The target was 7,8-dihydroneopterin aldolase from Brassicaceae.

Target sequence: MKSSLETTAPATVEPRVLGTESSEKNSSMTGDKLRLKGLKFYGHHGAIPEEKTLGQMFLVDIDAWMSLREAGESDNLADTISYVDIFSIAKEIVEGSPKNLLEAVAEQIASRTLETFHQITAVRVKVSKPNVALIKTTIDYLGVEIVRQRKH

Starting nanobody (both chains numbered sequentially): QVQLQESGGGLVQPGGSLRLSCAASGDGFYIDNMGWYRQAPGHQRELVAVKSPLVFTYYTESVKGRFTISRDNARKMVYLQMNSLKPEDTAVYYCNAKVVFDDDPSHRPYRYWGQGTQVTVSS

All structures and effects described here were computed, and none was confirmed by experiment.

In trial 1, the CDR1 mutation D32→N was classified as affinity-enhancing in the prediction and became the incumbent. D32 had hydrogen-bonded to target Q119, whereas N32 only grazed T80, I81, F117 and Q119. Binder L54 also gained contact with target T116. These contacts did not clearly explain the gain, although shedding a negative charge may have suited a site containing several acidic residues.

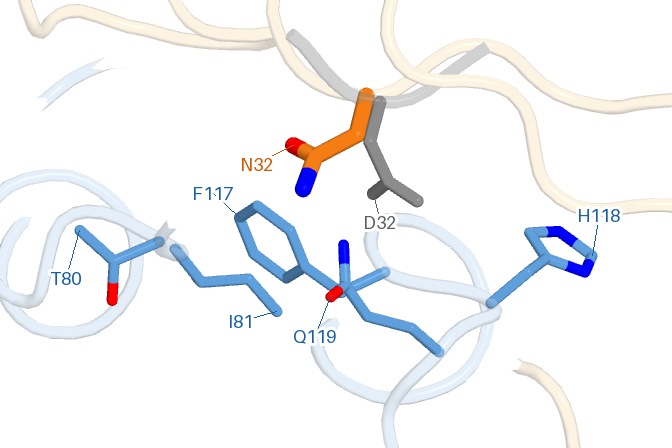
D32→N near target T80, I81, F117 and Q119, with the old side chain gray, the new one orange and target residues blue. Only one of the repeated predictions is pictured each time, with dashes for its possible hydrogen bonds; the text counts only contacts that most of the models share.

In trial 2, H107→Y in CDR3 left the binder's predicted potency about the same and was not retained. Both rings lay against target Q119, T121 and R150. Tyrosine reached H152 but lost histidine's hydrogen bond to the H118 backbone, possibly an even exchange.

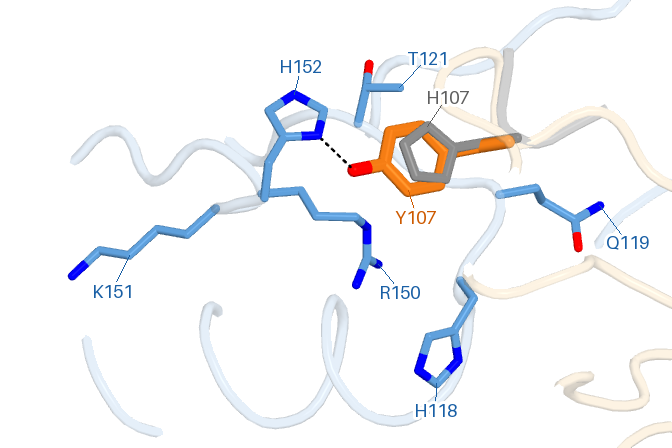
H107→Y near target H118, Q119, T121, R150 and H152.

With P53→N in CDR2 (trial 3), the binder was predicted to bind more tightly, and this variant became the incumbent. Proline had rested against target F117, while asparagine hydrogen-bonded to the backbone of the helical residue T116. Binder L54 took up contact with F117 but lost its backbone hydrogen bond to D85, and binder V55 drew away from V84 and S88. The new polar anchor, which proline could not supply, apparently outweighed these losses.

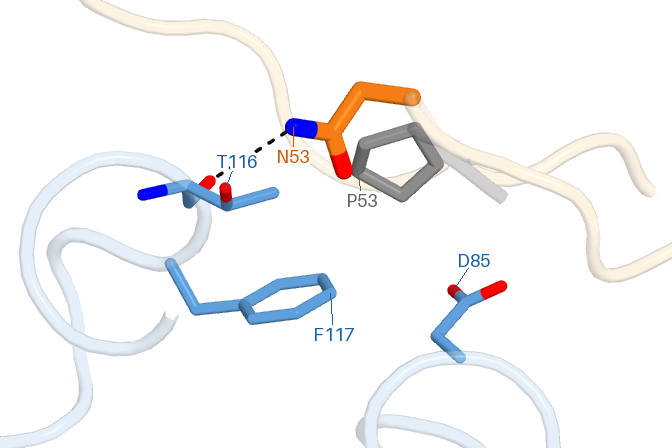
P53→N near target D85, T116 and F117.

Trial 4 revisited H107→Y on the new incumbent. Modelled binding was again essentially unchanged, and histidine was kept. Tyrosine preserved the contacts with target T121 and R150, exchanging Q119 for a hydrogen bond to H152. The position seemed to accept either ring.

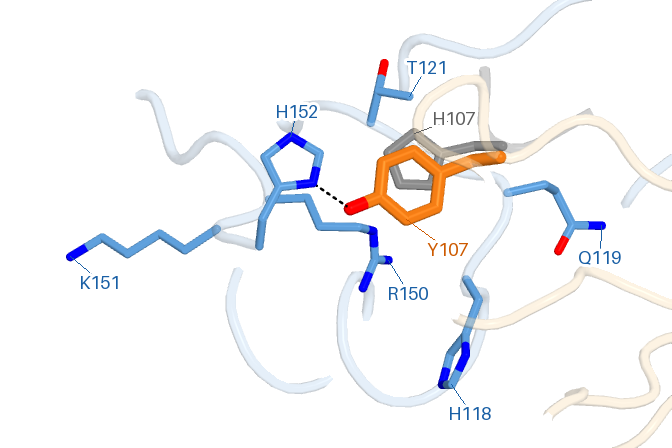
H107→Y near target Q119, T121, R150 and H152.

In trial 5, the CDR2 pair V50→Q + Y58→V was classified as strongly affinity-reducing in the prediction and was discarded. Binder position 50 still touched target A78, and position 58 still touched L77, so the contacts did not account for the drop. A polar amide or a smaller side chain may have covered this nonpolar part of the loop poorly, but the two effects could not be separated.

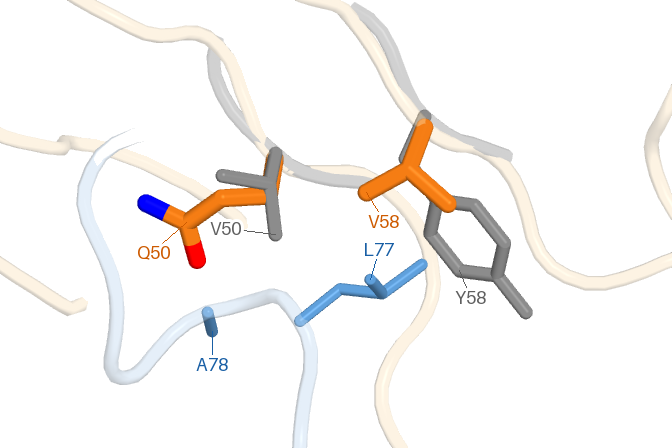
V50→Q + Y58→V near target L77 and A78.

In trial 6, L54→G in CDR2 rendered the binder less potent in the model and was rejected. Leucine had lain across target D85, I89, T116 and F117, whereas glycine kept only a faint contact with D85. New contacts from binder V55, V100 and H107 did not compensate, suggesting that the hydrophobic patch at I89 and F117 needed covering.

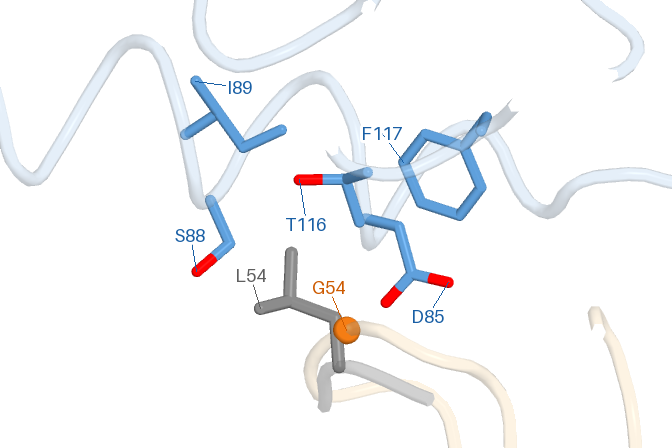
L54→G near target D85, I89, T116 and F117.

With N53→S + L54→F (trial 7), the binder was expected to bind less tightly, and the incumbent stood. The shorter serine lost the hydrogen bond to the target T116 backbone. Phenylalanine lay along D85, S88 and I89, giving up leucine's contacts with T116 and F117. Binder N32 also lost a hydrogen bond to target Q119 that it made in the incumbent. Either mutation could have loosened the hold around T116.

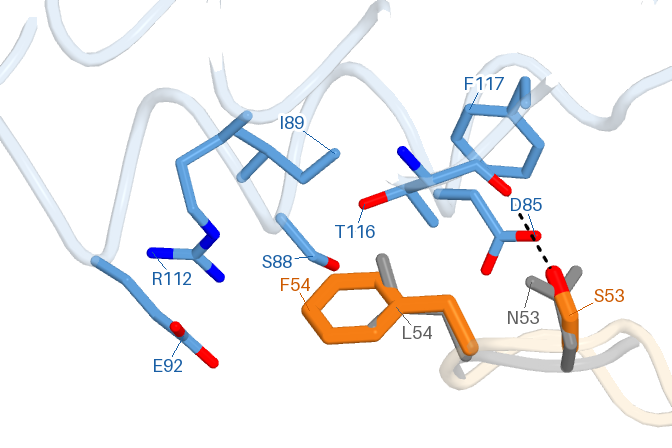
N53→S + L54→F near target D85, S88, I89, T116 and F117.

Trial 8 placed N32→I in CDR1. Modelled binding was far worse, and asparagine was kept. Isoleucine still touched target Q119 but could not hydrogen-bond through its side chain, and neighboring binder N33 lost its bond to the T80 backbone. Together with trial 1, this suggested a preference for a polar but uncharged residue.

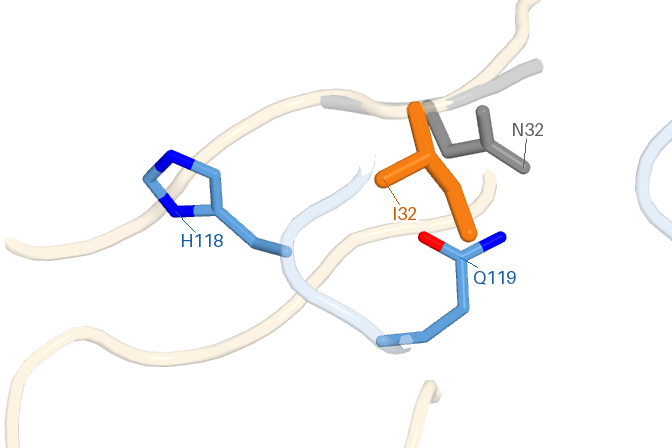
N32→I near target H118 and Q119.

In trial 9, the CDR1 pair Y30→S + N32→H was classified as affinity-neutral in the prediction and was not adopted. Y30 had hydrogen-bonded to the target T116 backbone and contacted T116, F117 and H118, whereas serine engaged only H118, with a hydrogen bond. H32 maintained the bond to Q119 and reached I81 and F117. The larger residue at 32 may have offset the smaller one at 30, though neither was tested alone.

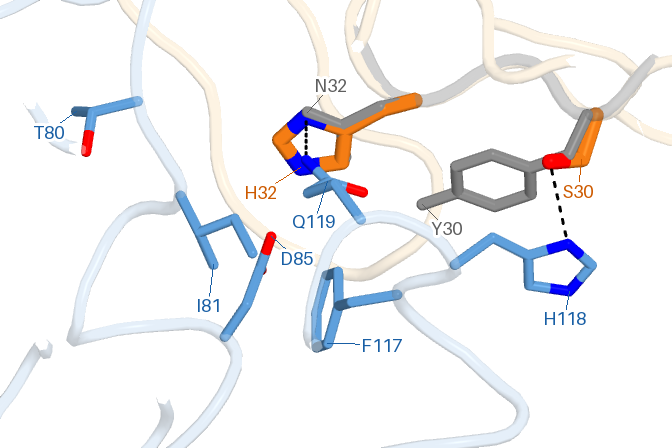
Y30→S + N32→H near target I81, F117, H118 and Q119.

In trial 10, N33→S in CDR1 lowered the binder's predicted potency and was rejected. Asparagine had hydrogen-bonded to the backbone of target loop residues A78 and T80, while serine made no consistent contact with the target. The hydroxyl was probably too short to span the gap.

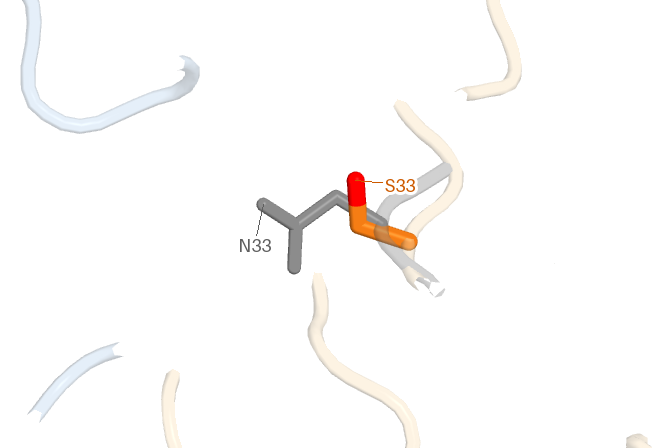
N33→S, with no target residue near enough to be drawn.

With S52→G in CDR2 (trial 11), the binder appeared in the model to bind less tightly, and serine was retained. Glycine removed the hydroxyl that had hydrogen-bonded to target D85. The backbones of binder N53 and L54 bonded to D85 instead, but N53 lost its bond to T116, and L54 its contact with F117. S52 therefore seemed both to engage the carboxylate and to position its own loop.

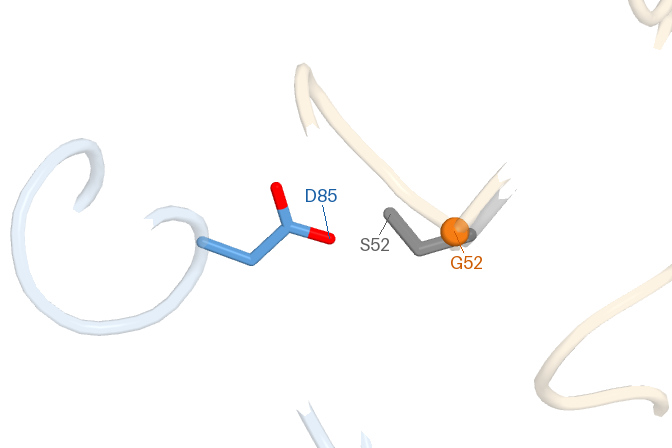
S52→G near target D85.

Trial 12 introduced K98→R + R111→K in CDR3. Predicted binding improved, and the pair entered the incumbent. Both original residues had formed salt bridges with target E70 and D79, and K111 continued to do so. R98 bridged to E70, lay against D79 and hydrogen-bonded to its backbone, while binder V100 and P109 gained contact with target Q119. Net charge was unchanged, so the benefit probably came from fit, although this trial could not assign it to either mutation.

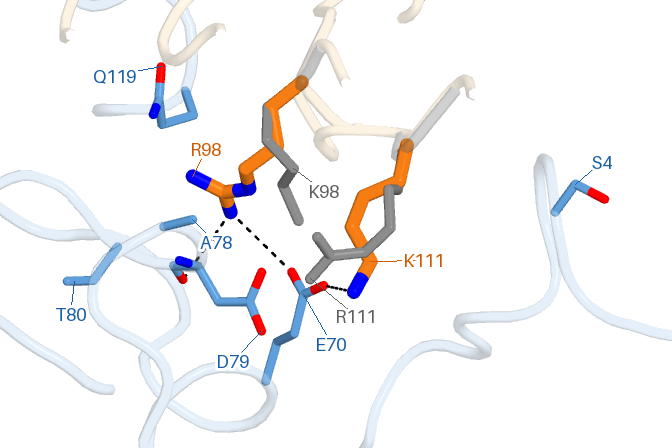
K98→R + R111→K near target E70, D79 and Q119.

In trial 13, L54→K + R98→K was classified as affinity-reducing in the prediction and was discarded. K54 stayed against target D85 and I89 and formed a salt bridge with E92, but abandoned T116 and F117. K98 bridged to E70 and D79 without arginine's backbone hydrogen bond. The added salt bridges thus brought no net benefit, and either mutation could have been responsible.

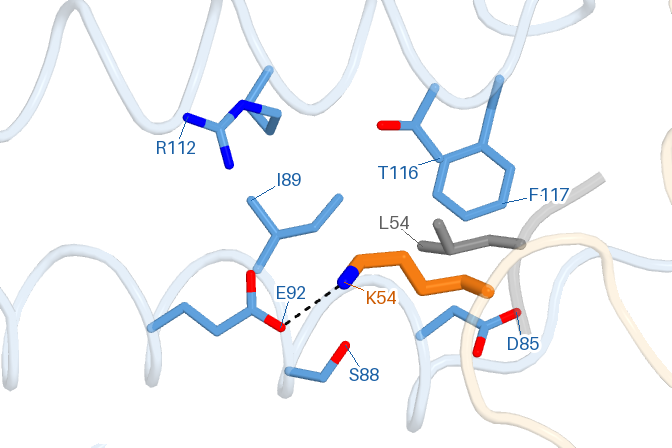
L54→K near target D85, I89, E92, T116 and F117.

In trial 14, N33→D + R98→K rendered the binder far less potent in the model and was rejected. D33 lost the hydrogen bonds to the backbone of target A78 and T80. K98 left E70 and D79, bonding to the A78 backbone instead. The pose shifted, separating binder V50 from target A78 and binder F56 from L77. Aspartate lacks the amide's hydrogen-bond donor and may have been repelled by D79, though its effect was not isolated.

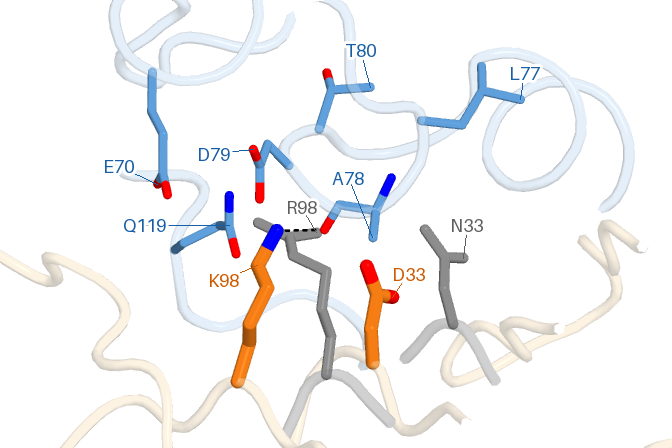
N33→D + R98→K near target E70, A78, D79 and T80.

With N33→S on the updated incumbent (trial 15), the binder was again predicted to bind less tightly, and asparagine was kept. Serine merely brushed target A78 and made no bond to the loop backbone. The pose shifted, and binder F56 lost contact with target L77 and V84, consistent with N33 helping to hold the binder in register.

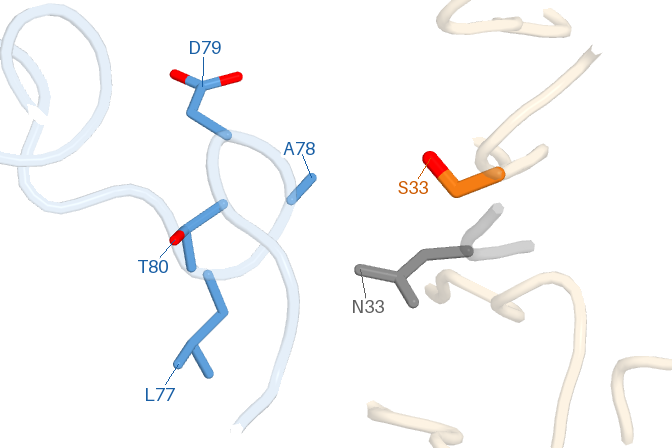
N33→S near target L77, A78, D79 and T80.

The best design carried D32→N + P53→N + K98→R + R111→K. It had a confidently modelled interface and was predicted to bind far better than the starting nanobody.

Final sequence: QVQLQESGGGLVQPGGSLRLSCAASGDGFYINNMGWYRQAPGHQRELVAVKSNLVFTYYTESVKGRFTISRDNARKMVYLQMNSLKPEDTAVYYCNARVVFDDDPSHRPYKYWGQGTQVTVSS

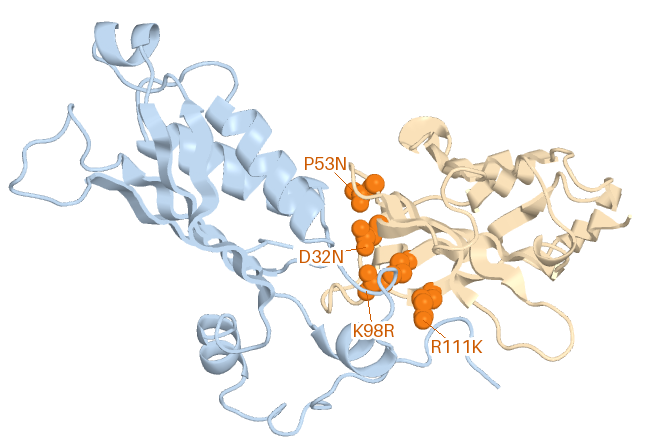
The final complex, with the target pale blue, the binder pale orange and side chains differing from the start as orange spheres.

Overall, the predictions favored uncharged amides at binder positions 32, 33 and 53, facing target Q119, the A78/T80 backbone and the T116 backbone, respectively. They also favored a serine hydroxyl at 52 for target D85, leucine at 54 across I89, T116 and F117, and arginine at 98 paired with lysine at 111 against the acidic E70 and D79. Binder V50 and Y58 were best left together on target A78 and L77, while position 107 tolerated histidine or tyrosine. Binder Y37 and F56, which engaged target N76 and the L77/V84 surface, were never varied.

The predictions argued against shortening the side chains at 33, 52 or 54, and against aspartate or isoleucine at 32. With less certainty, because these came in pairs of mutations, they also disfavored aspartate at 33, serine at 53, and phenylalanine or lysine at 54.